# Substitutions in a minibinder against a Streptomyces OsmC family peroxiredoxin

The target is an OsmC family peroxiredoxin from Streptomyces.

Target sequence: MATRSARAVWRGPLFGDRPKDAGEGTVSLDSVGADLRMRWSSRTSEPAGESTPEELVAAALAMDYAQCLTHKLEERGHLARELDVEATLHLELVEPGRHSLTSGSLTVRGVADVPLALFQDLAVIAHKECFLVIALDLPISVRATLAGPGET

Starting binder sequence: NPPGEVAYDILFEKSDEPDLEAAARRVARARSGRDLELVRARPSSDGSDGRVFDFRDGDDWLLVVFQ

Predicted structure:
């Protein structure tokens, strides 16, 4: 069994009459001792060098998918030189006053010497086995491309 | 995507309908805005009872996967 922990500390109100009156928070990642600053305004307007809870979920999904696909490739004797994965999650108003994550997408660009047909099969299997895809339990599509498939 | 590069656009769906091909065509129509050519229907490659429907979209592919 493996256990991982993170902490969040929030101080002050979500917003204030002046920017300096709004609260702020930090997220701490125990394994690396790194802190991420957060403000409420980053979730509702253009981010200004700070992350959001939704972005952290997207980052975790992208990396979990990349590692899952790497694992499926390795089981078949292949190693990608690179898997570039971008995850996007959509937050929508689903009821008055209630927002929810409703859908997402993964864009995957692989650099690997692997048959294209096998790569797309493994991209499908990776989606089925990716625990964050399973845990989120929402529609998440995949767009997959492969550079340098190694055939001539 | 760059010229000559093939993209797979993969949609993961759930359906209790008895006619999964009809369901796949509706999904593909909704995604692409067109009635795409169904090139093949096949079982999932992982040995499950899932189904995959391969639609051609120009030089690219649109796959509808039922789990």
């Amino acid at each position: 069994m493996a256990t991982r922990s993170a902490r969040a500390v929030w101080r002050g109100p979500l917003f204030g009459d002046r920017p300096k009156d709004a609260g702020e928070g930090t997220v701490s990642l125990d394994s690396v001792g790194a802190d991420l600053r957060m403000r409420w305004s980053s979730r509702t307007s253009e981010p200004a060098g700070e992350s959001t809870p939704e972005e952290l979920v997207a980052a975790a999904l992208a990396m979990d998918y990349a590692q899952c696909l790497t694992h499926k490739l390795e089981e078949r004797g292949h190693l990608a030189r690179e898997l570039d994965v971008e995850a996007t999650l959509h937050l929508e108003l689903v009821e008055p006053g209630r927002h929810s994550l409703t859908s997402g997408s993964l864009t995957v660009r692989g650099v690997a010497d692997v048959p294209l047909a096998l790569f797309q099969d493994l991209a499908v299997i990776a989606h089925k086995e990716c625990f964050l895809v399973i845990a989120l339990d929402l529609p998440i599509s995949v767009r997959a491309t492969l550079a340098g498939p190694g055939e001539t | 995507n760059p010229p000559g590069e093939v993209a797979y656009d993969i949609l993961f769906e759930k359906s209790d309908e008895p006619d999964l091909e009809a369901a796949a065509r509706r999904v593909a129509r909704a995604r692409s805005g067109r009635d795409l050519e169904l090139v093949r229907a096949r079982p999932s490659s992982d040995g499950s009872d899932g189904r995959v429907f391969d639609f051609r979209d120009g030089d690219d592919w649109l796959l509808v996967v039922f789990q």

All structures and binding effects described here are computed predictions, and none has been checked by experiment.

## 1. S44->T

Binder S44 sits in a loop and only grazes target K128. Threonine here is predicted to strengthen binding, so this variant becomes the current lead. T44 keeps the light contact with K128 and also brushes target V124. Its extra methyl group probably covers a little more nonpolar surface on the target helix.

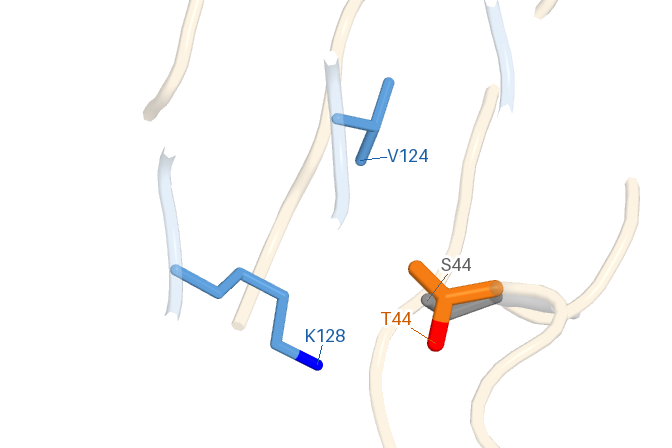
S44->T beside target V124 and K128, with the old side chain in gray, the new one in orange and target residues in blue. The close-ups each come from a single predicted structure, whose polar contacts are dashed; the discussion ignores those that don't recur across predictions.

## 2. F12->L

F12, on the binder's first strand, rests against target V124, H127 and V142. With leucine in its place, binding is predicted to weaken sharply, and the current lead keeps F12. The variant cannot be placed reliably on the target, so its contacts are unknown. Leucine is still hydrophobic, which suggests that the size or flat shape of the ring matters here.

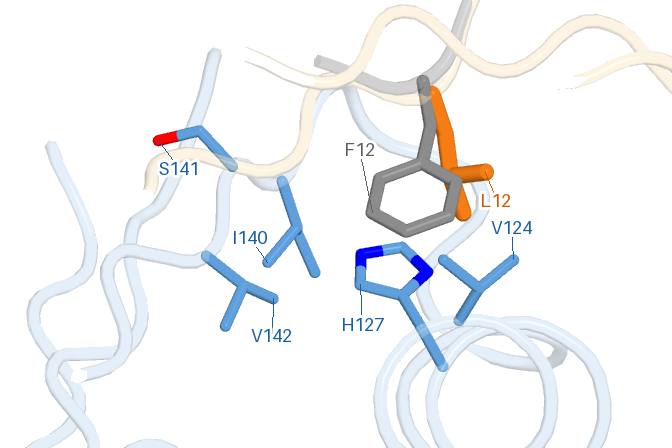
F12->L with target V124, H127 and I140 to V142.

## 3. F12->S

This step puts a small, polar serine in place of the same ring, which touches target V124, H127 and V142. The prediction is again much weaker binding, and the substitution is dropped. No dependable bound arrangement emerges. Serine is probably too short to reach across the space that phenylalanine fills between the target's helix and strand.

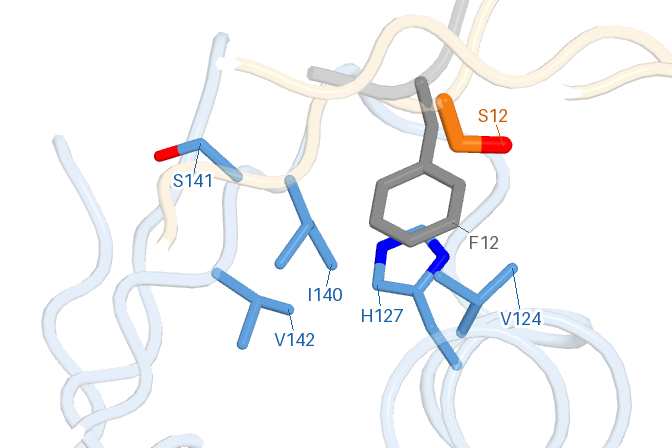
F12->S with target V124, H127 and I140 to V142.

## 4. D46->M

Binder loop residue D46 lies against target I125 and forms a salt bridge with target K128. Methionine is predicted to weaken binding, so D46 stays. M46 finds no lasting contact with the target, and binder S48 loses its hydrogen bond to K128. The aspartate's negative charge likely helps hold this loop beside the lysine, a job that a neutral, flexible side chain does poorly.

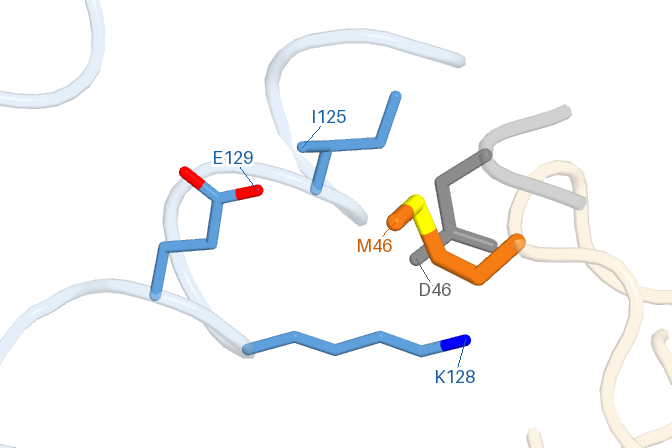
D46->M near target I125, K128 and E129.

## 5. Y8->L

On the binder's first strand, Y8 leans on target L116 and Q120 while its backbone hydrogen-bonds to that of target A144. Leucine brings a large predicted weakening of binding and is not kept.

L8 touches Q120 and A144 and retains the backbone bond, and binder V6 gains a backbone bond to target L146. However, position 8 no longer reaches L116, and binder R42 loses its hydrogen bond to Q120. One possible explanation is that the Q120 amide is left against a purely nonpolar side chain while losing a polar partner.

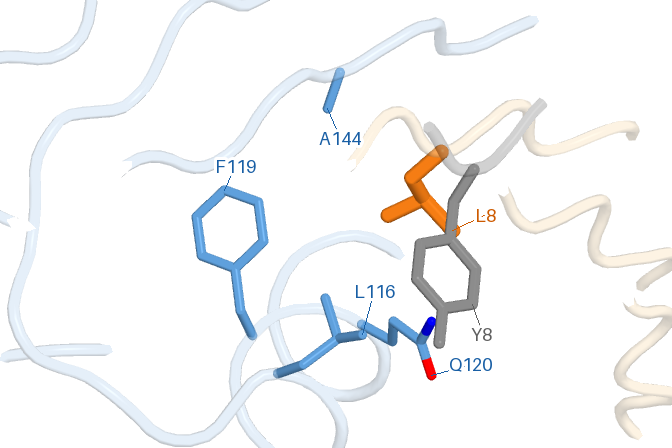
Y8->L among target L116, F119, Q120 and A144.

## 6. S15->A

S15 lies in a binder loop and has no consistent contact with the target. Alanine leaves predicted binding about the same, and the current lead stands. A15 does not engage the target either. The neighboring salt bridge from binder K14 to target D137 disappears, which suggests that this pair contributes little.

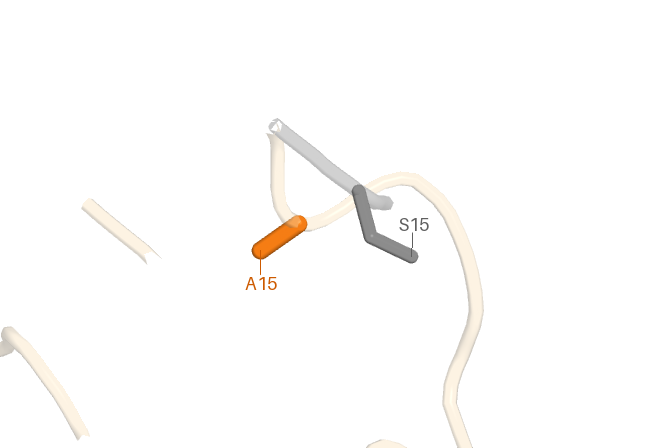
S15->A, with no target residue near enough to be shown.

## 7. I10->M

Binder I10, on the first strand, sits against target V124 and V142 and makes a backbone hydrogen bond with V142. Methionine is predicted neither to strengthen nor to weaken binding appreciably, so isoleucine remains. M10 preserves those contacts and extends to target Q120 and A123. The added reach may be offset by the cost of fixing a more flexible side chain, or by giving up a beta-branched residue well suited to a strand.

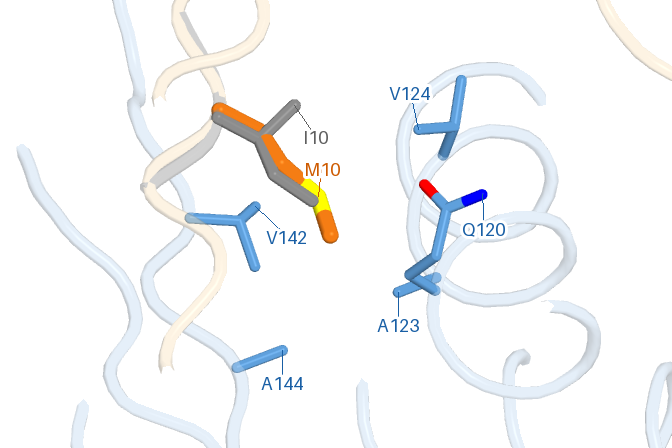
I10->M with target Q120, A123, V124, V142 and A144.

## 8. Y8->T

This step returns to binder Y8, with its side chain against target L116 and Q120 and its backbone paired with target A144. Threonine is predicted to strengthen binding and joins T44 in the current lead.

T8 gives up L116 but keeps the backbone bond, and it both touches Q120 and hydrogen-bonds to it. Binder D9 now lies against target R143 in a salt bridge, and binder S45 gains a hydrogen bond to target D121. Binder E5 loses contact with target T145, and binder R42 loses its bond to Q120. Leucine also costs that R42 bond, but threonine supplies a replacement, which may explain their different outcomes. Its compact shape may also let nearby residues settle closer to the target.

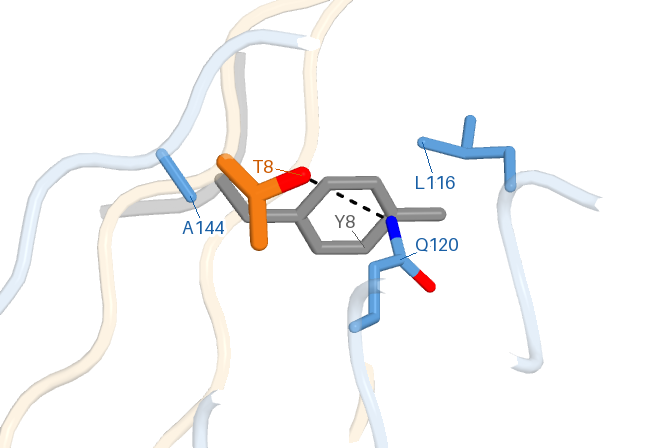
Y8->T beside target L116, Q120 and A144.

## 9. S45->E

In the current lead, loop residue S45 hydrogen-bonds to target R76 and D121. Predicted binding is essentially unchanged with glutamate, which is not carried forward. E45 loses both bonds and presses against D121, bringing two negative charges together. These contacts look unfavorable and do not explain the neutral result.

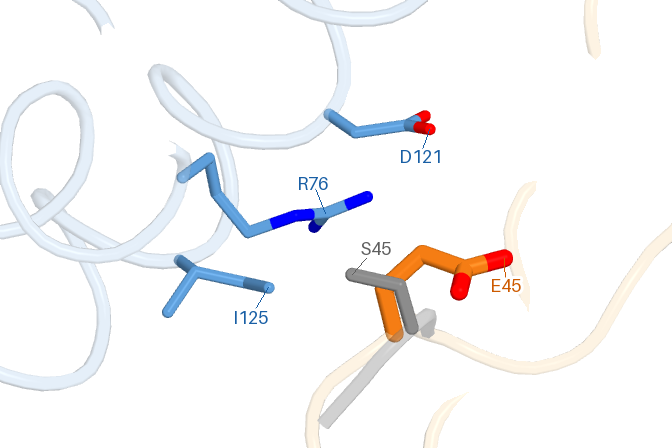
S45->E near target R76, D121 and I125.

## 10. V6->M

V6, early in the binder's first strand, touches target L116. Switching to methionine makes no clear difference to predicted binding, and valine stays. M6 meets the same leucine and finds no further partner, so the smaller hydrophobic side chain seems sufficient.

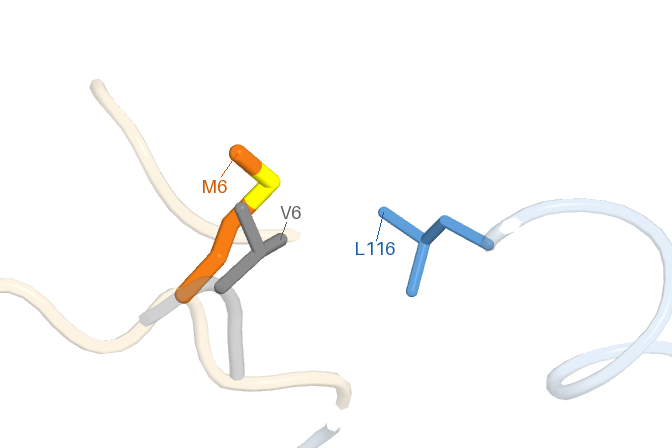
V6->M next to target L116.

## 11. N1->K

The binder's first residue, N1, makes only glancing contact with target R143 and T145. Lysine is predicted to leave binding much as it is, so the current lead holds. K1 has no persistent target contact, while binder V6 picks up the backbone bond to target L146. The terminal side chain is probably too loosely engaged to matter much.

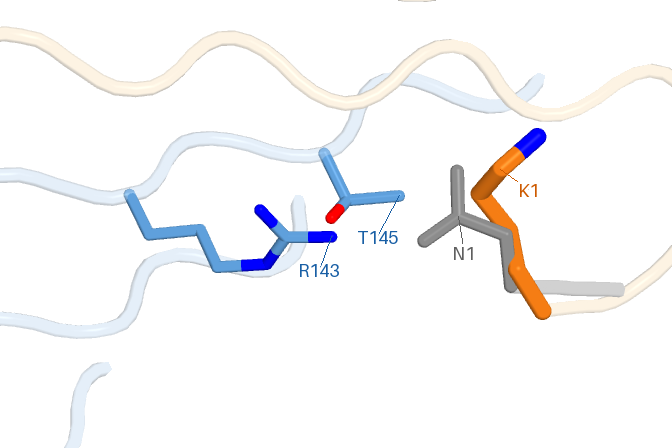
N1->K with target R143 and T145.

## 12. E5->S

Binder E5, in the loop before the first strand, forms a salt bridge with target R109 and touches target A147. Predicted binding holds steady with serine, and the substitution is set aside.

S5 keeps the A147 contact but loses the salt bridge. Binder V6 gains the backbone bond to target L146, binder W61 shifts from target Q120 to L116, and binder L63 meets Q120. These adjustments may compensate, or the salt bridge may be worth little.

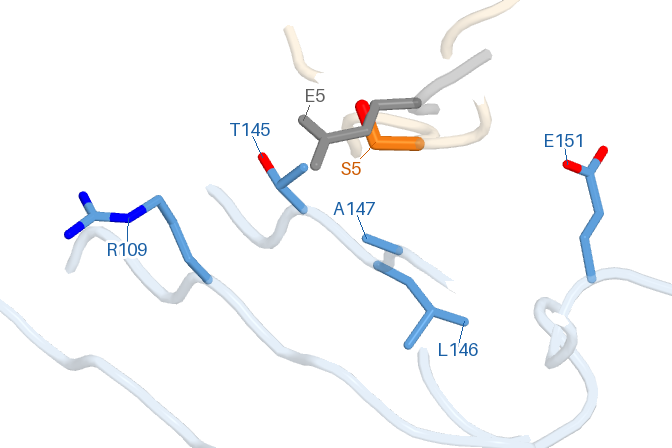
E5->S with target R109, T145 to A147 and E151.

## 13. T8->I

Binder T8 touches and hydrogen-bonds to target Q120, with its backbone paired to target A144. Isoleucine keeps the beta branch but has an ethyl group in place of the hydroxyl. This substitution is predicted to weaken binding greatly, so T8 is retained.

I8 contacts target L116, F119, Q120 and A144 and keeps the backbone bond, and binder V6 bonds to target L146. Yet the hydrogen bond to Q120 is gone, as are binder D9's contacts with target R143 and binder S45's bond to target D121. Together with leucine, this suggests that an aliphatic side chain suits the site poorly. Tyrosine and threonine both come with a hydrogen bond to Q120, made by binder R42 in one case and by T8 itself in the other.

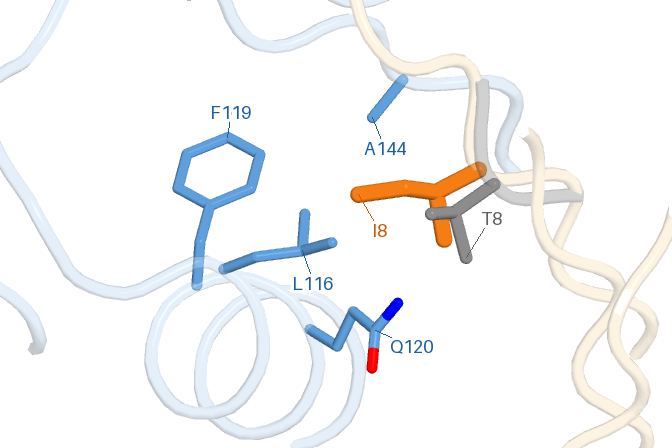
T8->I among target L116, F119, Q120 and A144.

## 14. F12->Q

Here glutamine replaces binder F12 and its ring contacts with target V124, H127 and V142. Binding is predicted to weaken, and phenylalanine stays. Q12 lies against H127 and hydrogen-bonds to it but loses both valines, while binder V6 gains the backbone bond to target L146. Holding on to H127 may be why the penalty is milder than with leucine or serine, though it apparently cannot replace the ring's nonpolar coverage.

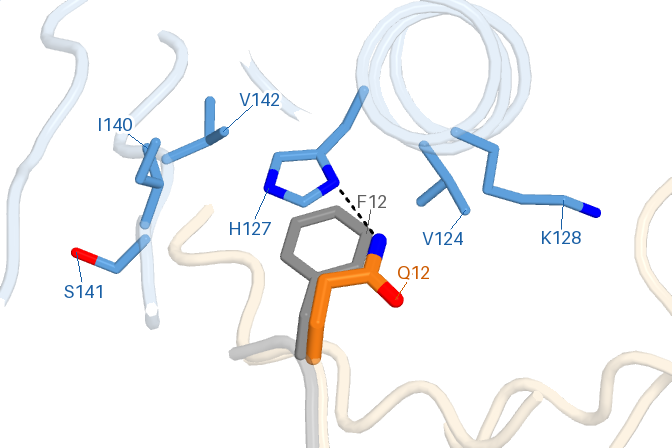
F12->Q with target V124, H127, K128 and I140 to V142.

## 15. D59->N

D59 occupies a binder loop with no regular target contact. Removing its charge with asparagine has no appreciable effect on predicted binding, and the current lead is unchanged. N59 also stays clear of the target, which likely accounts for the result. Binder W61 loses its contact with target Q120 at no evident cost.

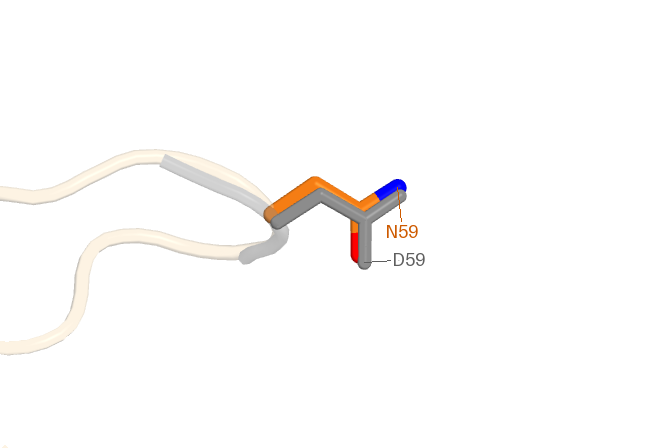
D59->N, with no target residue within drawing range.

## 16. W61->S

W61, on the binder's fourth strand, rests on target Q120. Cutting it back to serine is predicted to weaken binding, so tryptophan is kept.

S61 hardly reaches Q120. Binder V6 loses target L116 and binder S45 loses its bond to target D121, although binder E5 regains target T145. Since the W61 contact with Q120 vanishes harmlessly in steps 12 and 15, the large ring may matter more for supporting the surrounding interface.

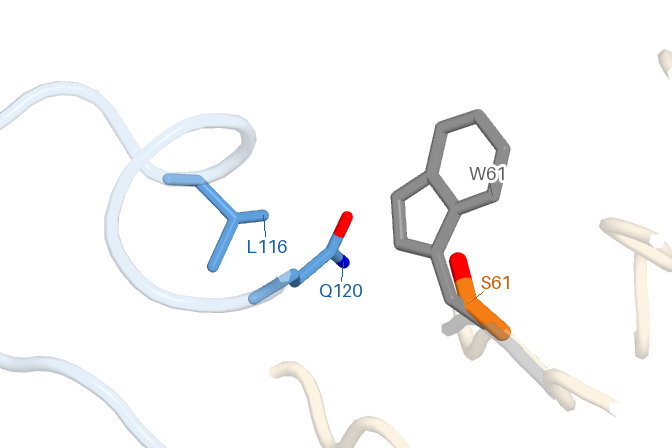
W61->S near target L116 and Q120.

## 17. G50->L

Binder G50 is a loop residue with no side chain and no stable target contact. Leucine is predicted to strengthen binding and enters the current lead. L50 lies against target K128, and binder S48 trades its hydrogen bond with that lysine for a packing contact. Lysine has a long hydrocarbon stem below its charged tip, so leucine probably covers the stem while binder D46 pairs with the charge.

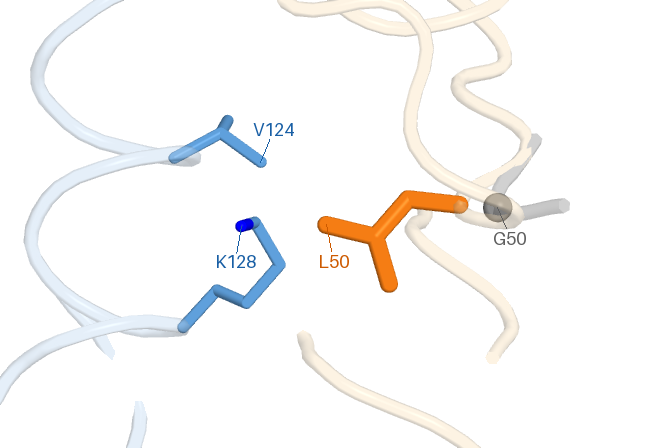
G50->L beside target V124 and K128.

## The best design

The best design in the series carries Y8->T, S44->T and G50->L. It is predicted to bind far more strongly than the starting binder, and its interface is modeled with confidence.

Final binder sequence: NPPGEVATDILFEKSDEPDLEAAARRVARARSGRDLELVRARPTSDGSDLRVFDFRDGDDWLLVVFQ

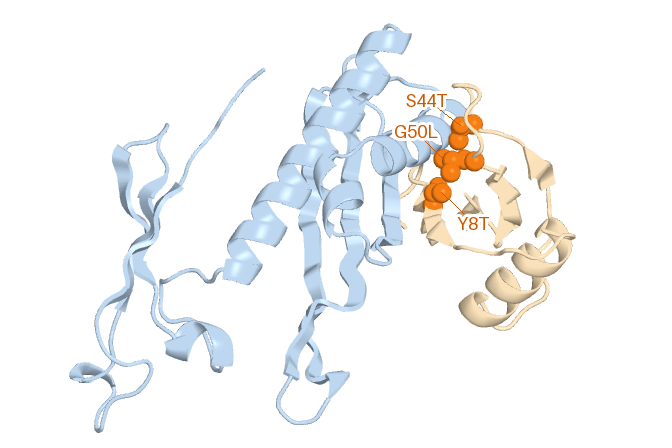
The whole final complex, with the target in pale blue, the binder in pale orange and side chains that differ from the start as orange spheres.

## What this target wants from a binder

The predictions favor a binder strand that pairs with the target's strand, through backbone bonds from binder positions 8 and 10 to target A144 and V142. Position 8 does best with a small, polar threonine that hydrogen-bonds to target Q120. Position 12 does best with phenylalanine, spanning target V124, H127 and V142. Binder positions 6 and 10 accept either their branched hydrophobic residues or methionine.

Along the target helix, the favored binder has threonine at 44 against target V124 and I125, with aspartate at 46 and leucine at 50 both engaging target K128. A bulky tryptophan at binder position 61 appears to support the nearby contacts.

The predictions argue against leucine or isoleucine at binder position 8, removing the ring at 12, replacing the acid at 46 with methionine, and shrinking 61 to serine. The substitutions tried at 1, 5, 15, 45 and 59 make little difference. Extra contacts alone are a poor guide, since nonpolar bulk is predicted to help beside target K128 but to hurt where it displaces the hydrogen bond to target Q120.